Designing a minibinder against a DUF3016 domain protein

The target is a DUF3016 domain-containing protein from Colwelliaceae.

Target sequence: MKKLLTLTLVALLASCSSTIVEPETVSATDGLATVTLIKPRDFSDIDPGNFGIQSDFEQNVANKLAEALADHFKETDVTIDITFTDIDLAGETRFNMQEIRVLKDLYIPRMSFEYVIKDVAGNVTLADTVDIKDMSYLSHRLFGREANELIGYDTRMLIEYFEKVL

Starting binder sequence: EEDIDGIYYDEDDGVYEAEVKYDEDEEKYYLIDGEDLKEVEIIQENGEYILIYKNQKYRILLLTISKKREIFTLKIEKLN

Structure prediction before any mutation:
Amino acid sequence: MKKLLTLTLVALLASCSSTIVEPETVSATDGLATVTLIKPRDFSDIDPGNFGIQSDFEQNVANKLAEALADHFKETDVTIDITFTDIDLAGETRFNMQEIRVLKDLYIPRMSFEYVIKDVAGNVTLADTVDIKDMSYLSHRLFGREANELIGYDTRMLIEYFEKVL
Amino acid sequence: EEDIDGIYYDEDDGVYEAEVKYDEDEEKYYLIDGEDLKEVEIIQENGEYILIYKNQKYRILLLTISKKREIFTLKIEKLN
Repeated sequence: MKKLLTLTLVALLASCSSTIVEPETVSATDGLATVTLIKPRDFSDIDPGNFGIQSDFEQNVANKLAEALADHFKETDVTIDITFTDIDLAGETRFNMQEIRVLKDLYIPRMSFEYVIKDVAGNVTLADTVDIKDMSYLSHRLFGREANELIGYDTRMLIEYFEKVL
Repeated sequence: EEDIDGIYYDEDDGVYEAEVKYDEDEEKYYLIDGEDLKEVEIIQENGEYILIYKNQKYRILLLTISKKREIFTLKIEKLN
């Protein structure tokens, strides 16, 4: 009787977890950089707009972050594994008016992540859990090609952090 | 363009930098000045965060929280 009761309880919980709430990760690797997004559907703002496909956009964000980190670290011989628990992209997507992300001082970029940096031998040289907010991101606007890049202000904020700590 | 009590001028960026701790029990912020901790105020006005120390206001431009160090690293701009 205890076994039947225990199995019934476990089956009920497993059923609810598998159909309603399932952890989802999105990851990208570029060279020595691996980016993981934990449950990006729950992030504060990772919205592709009215016509974007959410899962494709989440993967594109992960890819761009990995590419930027790989480019930044390419001459350092280190590996970086970074896991994001929240991203609030610069600006805000508006419905029905412009179908584009609007940049305003109020819509500052924010990131929450943890990371591990290892040297060539695989030793951890730096690890932290970090929250970043750039209240002044529009004080140095991106121009030209960089202004048209996906998540350009968010990528800049992340790379400037690593320029400072390394 | 002078350092003062743990608020440092960064010539490369043209802004000041500071490290701050938060004491949850006292609900107060402390500026880190070497081995000393000096009380500082942080307020929010009109969507901006302002650091106030010795009657000088600074606009907070960048806020970085290190959980491992339990420290807020700030880039700040001196206000008139």

All structures and outcomes described here are computed predictions, and none comes from an experiment.

1. What does Ile60Val do in the binder's seventh strand? The edit is predicted to be beneficial, and this candidate becomes the best design so far. Valine keeps the branched shape that suits a strand but is a carbon smaller than isoleucine. Both side chains only graze target Met135, so the contacts do not explain the gain.

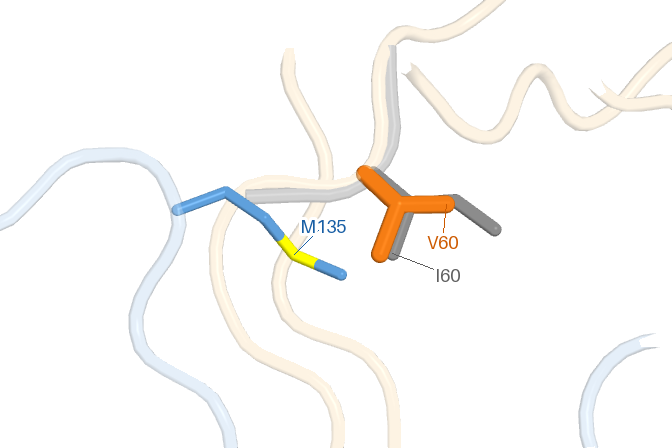
Ile60Val beside target Met135, with the old binder laid onto the new pose, the old side chain in gray, the new one in orange and the target in blue. Throughout, dashed lines are the polar contacts of just the one model drawn; the text counts only contacts that most of the models share.

2. Does a larger aromatic ring, Tyr29Trp, matter in the binder's third strand? The prediction is neutral, so Tyr29 stays. Neither ring makes a lasting contact with the target, which probably leaves the extra surface of tryptophan with nothing to contribute.

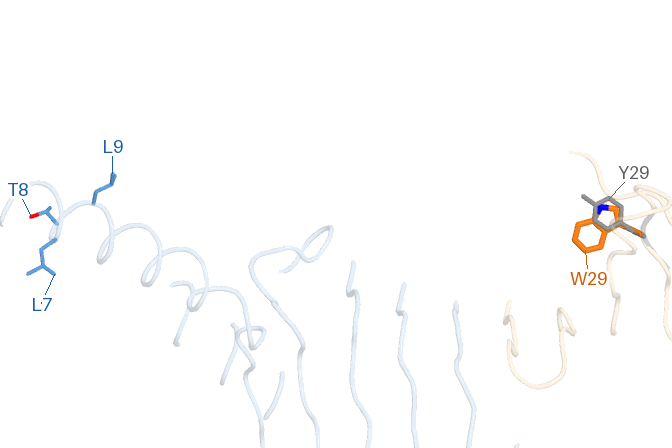
Tyr29Trp with target Leu7, Thr8 and Leu9.

3. How do Asp3Lys, Lys67Glu and Phe72Asn fare together? They are predicted to be strongly deleterious and are dropped. The binder can no longer be placed reliably on the target. Of the original residues, only Lys67 engages it, pairing backbones with target Thr129, resting against that residue and forming a salt bridge to target Asp131. Glutamate might repel that aspartate, although losing a hydrophobic ring at binder position 72 could also matter.

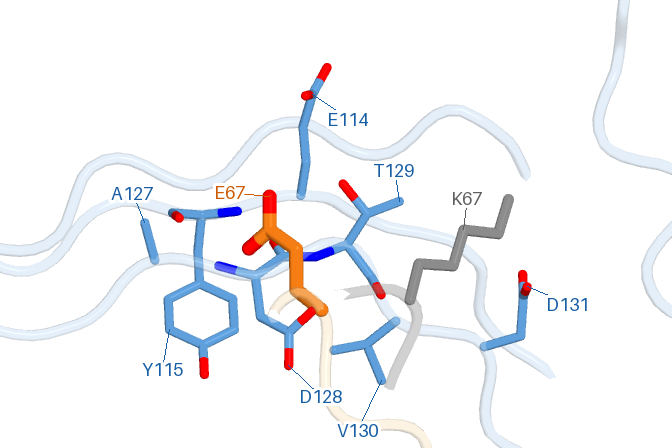
Lys67Glu, laid onto the earlier design's pose, near target Asp128, Thr129 and Asp131.

4. What follows from combining Tyr29Met, Val60Ile and Leu61His? This candidate is predicted to be strongly deleterious, has no dependable binding arrangement and is set aside. Binder Leu61 ordinarily forms backbone hydrogen bonds with target Met135 and Ser136 and lies against Ser136. A polar ring may fit poorly there, but the candidate also undoes the earlier gain at position 60, so histidine cannot take all the blame.

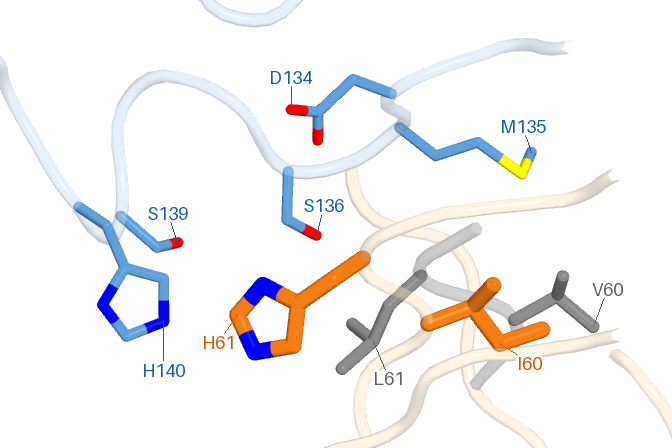
Leu61His and Val60Ile with target Asp134, Met135 and Ser136.

5. What about Val60Leu, Leu63Tyr and Glu70Asn? The predicted effect is strongly deleterious, and none is kept. Before the edits, binder Leu63 pairs its backbone with target Lys133 and makes a hydrophobic contact with target Met135. Afterward, the binder's position is uncertain. Enlarging both residues 60 and 63 could crowd that methionine, though these edits are not tested separately.

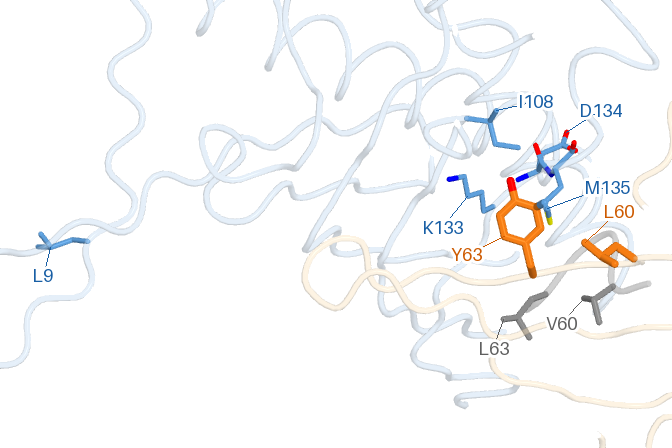
Leu63Tyr and Val60Leu with target Ile108, Lys133 and Met135.

6. How does the binder respond to Tyr29Phe, Lys68Gly and Glu70Ala? The set is predicted to be strongly deleterious and is discarded. No convincing complex emerges. Only Lys68 has a steady contact beforehand, a hydrogen bond from its backbone to target Asp128. Glycine could in principle keep that bond, but it may loosen the loop, and it removes a positive charge near an acidic residue.

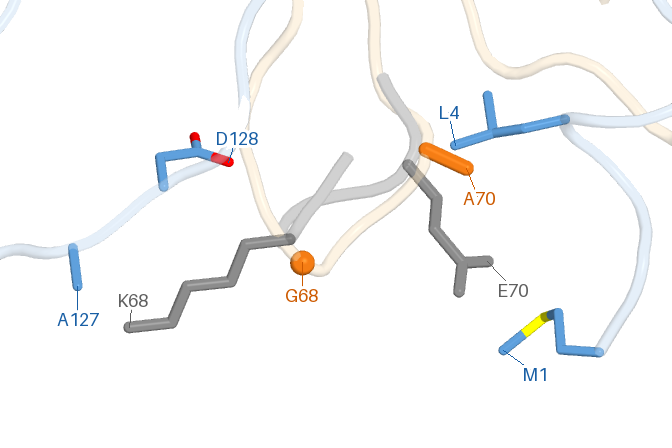
Lys68Gly and Glu70Ala, laid onto the earlier design's pose, with target Ala127 and Asp128.

7. What comes of Glu24Lys, Ile65His, Glu70Leu and Phe72Tyr? Together they are predicted to be deleterious, leaving the best design so far unchanged. Binder His65 keeps the backbone pairing with target Asp131 but loses the packing that isoleucine makes against it. The other edited positions have no steady target contact before or after. Lost packing is therefore a plausible cause, though not an isolated one.

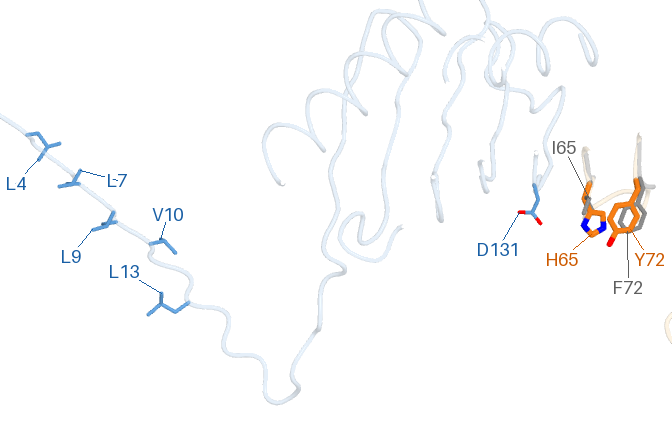
Ile65His and Phe72Tyr with target Leu7, Leu9, Val10 and Asp131.

8. Where do Val15Asn, Glu35Asp and Lys67His lead? They are predicted to be strongly beneficial, and all three enter the best design so far. Binder His67 preserves lysine's contacts with target Thr129 and replaces the salt bridge to Asp131 with a hydrogen bond. It also packs against target Val130 and bonds through its backbone to Asp128. A ring that can both pack and hydrogen bond seems suited to this mixed surface. Binder positions 15 and 35 make no steady target contact, but indirect contributions remain possible.

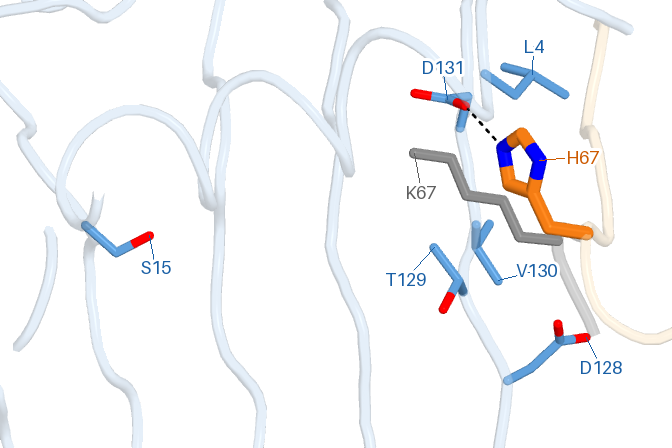
Lys67His with target Asp128, Thr129, Val130 and Asp131.

9. What does Leu62Asn do alone? It is predicted to be strongly deleterious, so Leu62 stays. That leucine lies against target Asp134, whereas with asparagine the binder has no well-defined placement. Asparagine offers less nonpolar surface and generally favors strands less, which may be more than this version of the interface can absorb.

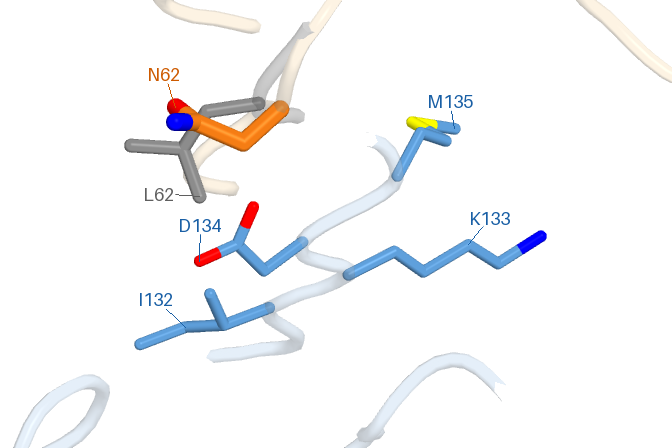
Leu62Asn, laid onto the earlier design's pose, with target Ile132, Lys133, Asp134 and Met135.

10. What if Leu62Asn comes with Gly47Val, Thr64Ile and Phe72Tyr? This combination is predicted to be beneficial, and all four edits are carried forward. Binder Val47 reaches target Leu106 and Ile108, which glycine does not. Ile64 keeps threonine's contact with target Tyr161 and adds Ile132 and Lys164. Asn62 trades packing against target Asp134 for a hydrogen bond to the Lys133 backbone, and binder Leu63 now also rests against Lys133. Position 72 still has no steady contact. The added hydrophobic packing may hold the strand firmly enough to accommodate asparagine, whose effect appears to depend on its surroundings.

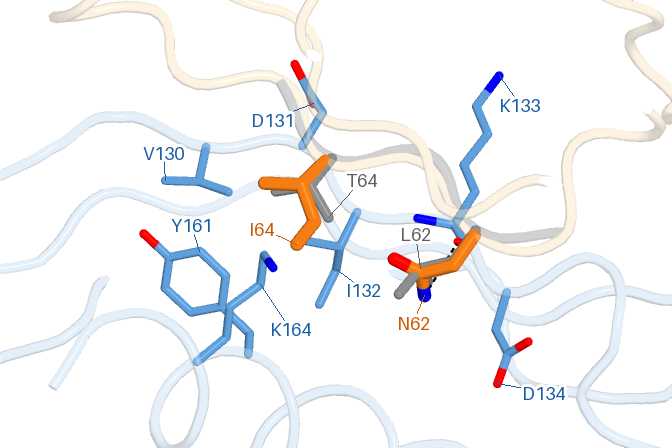
Thr64Ile and Leu62Asn with target Ile132, Lys133, Asp134, Tyr161 and Lys164.

11. How do Asn15Asp, Lys28Glu, Leu63Met and Lys68Asp affect the design? The prediction is strongly deleterious, and the candidate is dropped. Its placement on the target is unresolved. In the best design so far, Leu63 packs against target Lys133 and Met135, while Lys68 both touches and hydrogen bonds to target Asp128. Three of the edits make the binder more negative, and aspartate at position 68 in particular might repel Asp128.

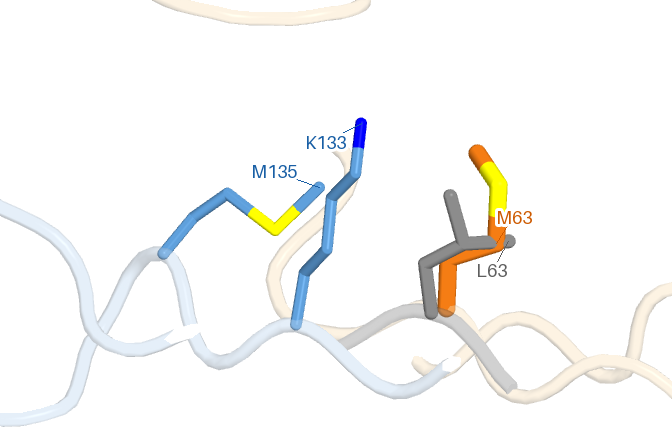
Leu63Met, laid onto the earlier design's pose, with target Lys133 and Met135.

12. Does removing a charge with Asp33Asn make a difference? The edit is predicted to be neutral and is not adopted. This position in the binder's third strand makes no lasting target contact with either side chain, so its charge probably matters little to the interface.

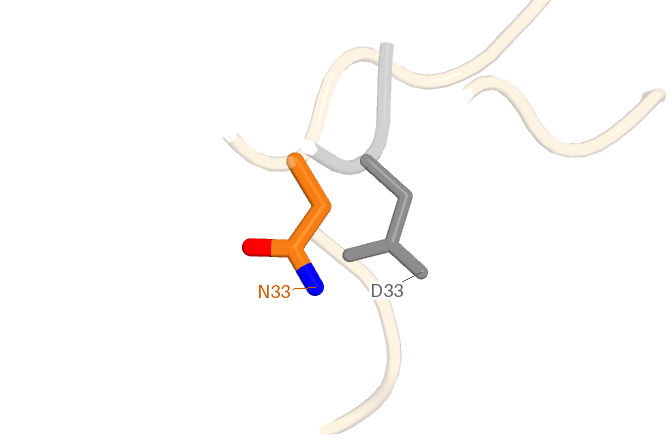
Asp33Asn, with no target residue close enough to be drawn.

13. What happens with Asn15Gly, Leu63Met and His67Asn? These edits are predicted to be deleterious and are left behind. Binder Met63 reproduces leucine's contacts, and position 15 remains without a steady partner. Asn67 keeps the contacts with target Thr129 and adds a hydrogen bond to its backbone, but loses the packing against Val130 and the bond to Asp131. Those losses are the most visible explanation, although the other edits may contribute.

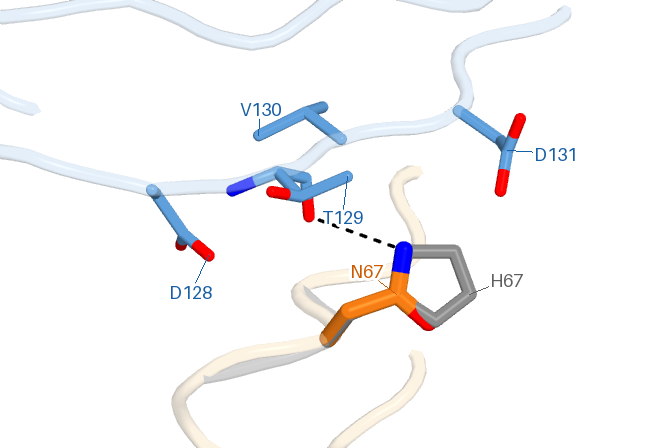
His67Asn with target Asp128, Thr129, Val130 and Asp131.

14. How does His67Thr perform by itself? It is predicted to be strongly deleterious, so histidine remains. Like asparagine, threonine holds on to target Thr129 and adds a bond to its backbone while giving up Val130 and Asp131. Binder Lys68 also stops packing against target Asp128. This single edit ties the loss to position 67 and suggests that a short polar side chain cannot replace the reach of the ring.

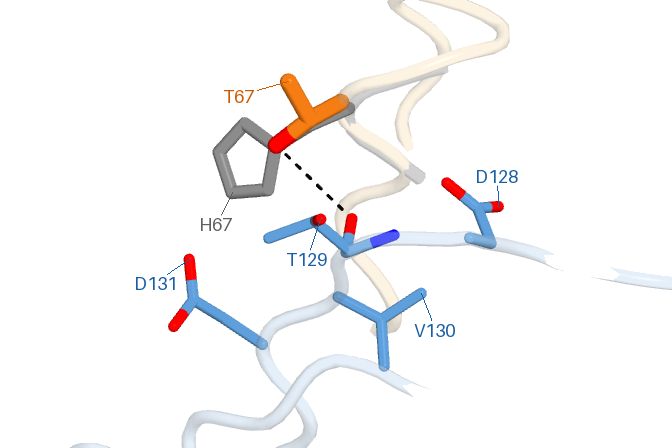
His67Thr with target Asp128, Thr129, Val130 and Asp131.

15. What is the effect of Glu17Ala, Leu61Ile and Ile65Leu? The predicted outcome is deleterious, and none is retained. Alanine removes the binder's salt bridge to target Lys164. Ile61 keeps its backbone pairing with target Met135 but no longer hydrogen bonds to Ser136. Leu65 pairs with target Asp131 without packing against it. Binder Leu63 and Lys68 also lose their packing against target Lys133 and Asp128, respectively. Since every edit gives something up, the cost cannot be assigned to any one.

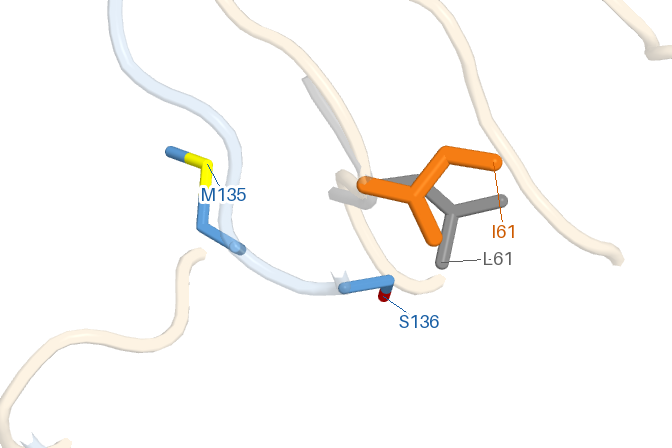
Leu61Ile with target Met135 and Ser136.

16. How does a candidate with Val47Gly, Leu61Ile and Ile64Tyr compare? Its edits are predicted to be strongly deleterious and are rejected. Glycine gives up the hydrophobic contact with target Leu106 and Ile108, and Ile61 again loses hydrogen bonding to target Ser136. Tyr64 touches the same target residues as isoleucine, so its own effect is unclear. Binder Tyr49 and Asn62 also lose their hydrogen bonds to target Lys133, suggesting a disturbance that spreads beyond the edited sites.

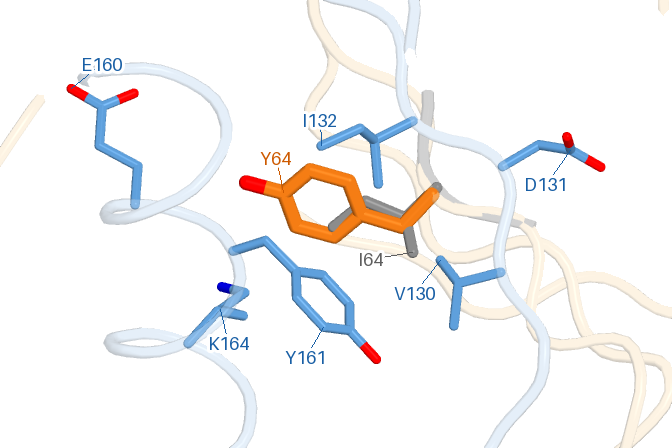
Ile64Tyr with target Ile132, Tyr161 and Lys164.

17. What does Leu61Ile do without other edits? The prediction is strongly deleterious, and Leu61 is kept. Isoleucine still pairs with target Met135 and touches Ser136, but the hydrogen bonding to Ser136 disappears and the binder shifts on the target. The two side chains are isomers, so shape is the likely cause: branching next to the backbone may prevent this part of the strand from lining up with the target.

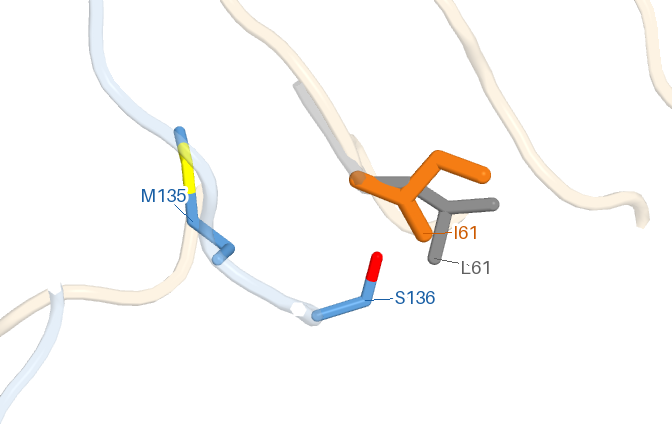
Leu61Ile beside target Met135 and Ser136.

18. What results from Tyr53Phe, Asn62Ile, His67Lys and Arg69Leu? The group is predicted to be strongly deleterious and is not kept. Binder Ile62 only brushes target Lys133 and Asp134, losing asparagine's hydrogen bond. Lys67 retains target Thr129 but not Val130 or Asp131. Positions 53 and 69 have no steady contacts either way. The binder shifts, Leu61 loses a hydrogen bond to target Ser136, and Leu63 and Ile64 stop packing against target Lys133 and Lys164, respectively. The edits at 62 and 67 may together unsettle the strand between them.

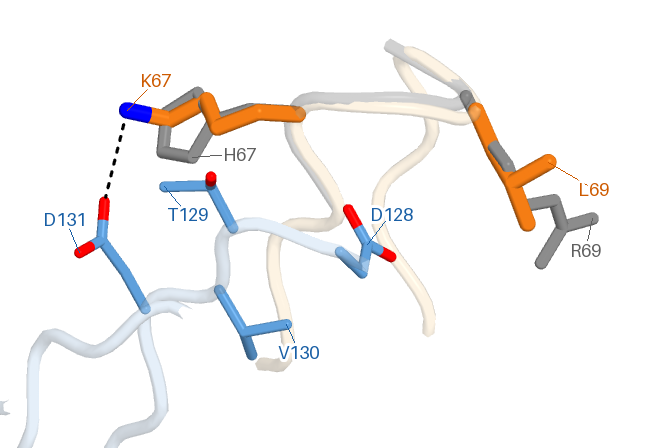
His67Lys and Arg69Leu with target Asp128, Thr129, Val130 and Asp131.

The best design overall is candidate 10, which is predicted to be a large improvement on the start and has a confidently modelled interface. It carries Val15Asn, Glu35Asp, Gly47Val, Ile60Val, Leu62Asn, Thr64Ile, Lys67His and Phe72Tyr.

Final binder sequence: EEDIDGIYYDEDDGNYEAEVKYDEDEEKYYLIDGDDLKEVEIIQENVEYILIYKNQKYRVLNLIISHKREIYTLKIEKLN

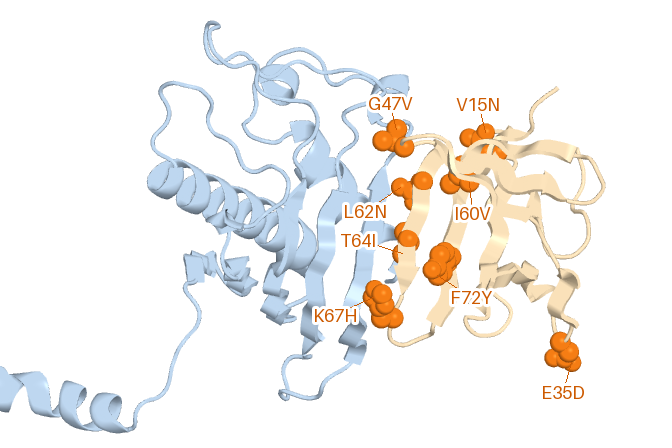
The whole final complex, with the target in pale blue, the binder in pale orange and the side chains that differ from the start as orange spheres.

The predictions favor a binder whose seventh strand and following loop, residues 60 to 68, run alongside target Asp128 to Ser136, pairing backbones through binder positions 61, 63, 65 and 67. Single edits give the clearest preferences: valine over isoleucine at 60, leucine over isoleucine at 61, and histidine over threonine at 67, where the ring reaches both target Val130 and Asp131.

Grouped edits give more tentative support to aliphatic side chains elsewhere: Val47 against target Leu106 and Ile108, Leu63 against target Lys133 and Met135, Ile64 against target Ile132, Tyr161 and Lys164, and Ile65 against target Asp131. Polar contacts complete the modelled interface, with binder Glu17 meeting target Lys164, binder Tyr49 and Asn62 bonding to target Lys133, and binder Ser66 and the Lys68 backbone bonding to target Asp128. Asn62 is favored only as part of the set that includes Val47 and Ile64.

The predictions argue against isoleucine at 61, short polar side chains at 67, and asparagine at 62 without that added packing. Less certainly, they disfavor acidic residues at 67 or 68, glycine at 68, histidine at 61 or 65, and tyrosine at 63.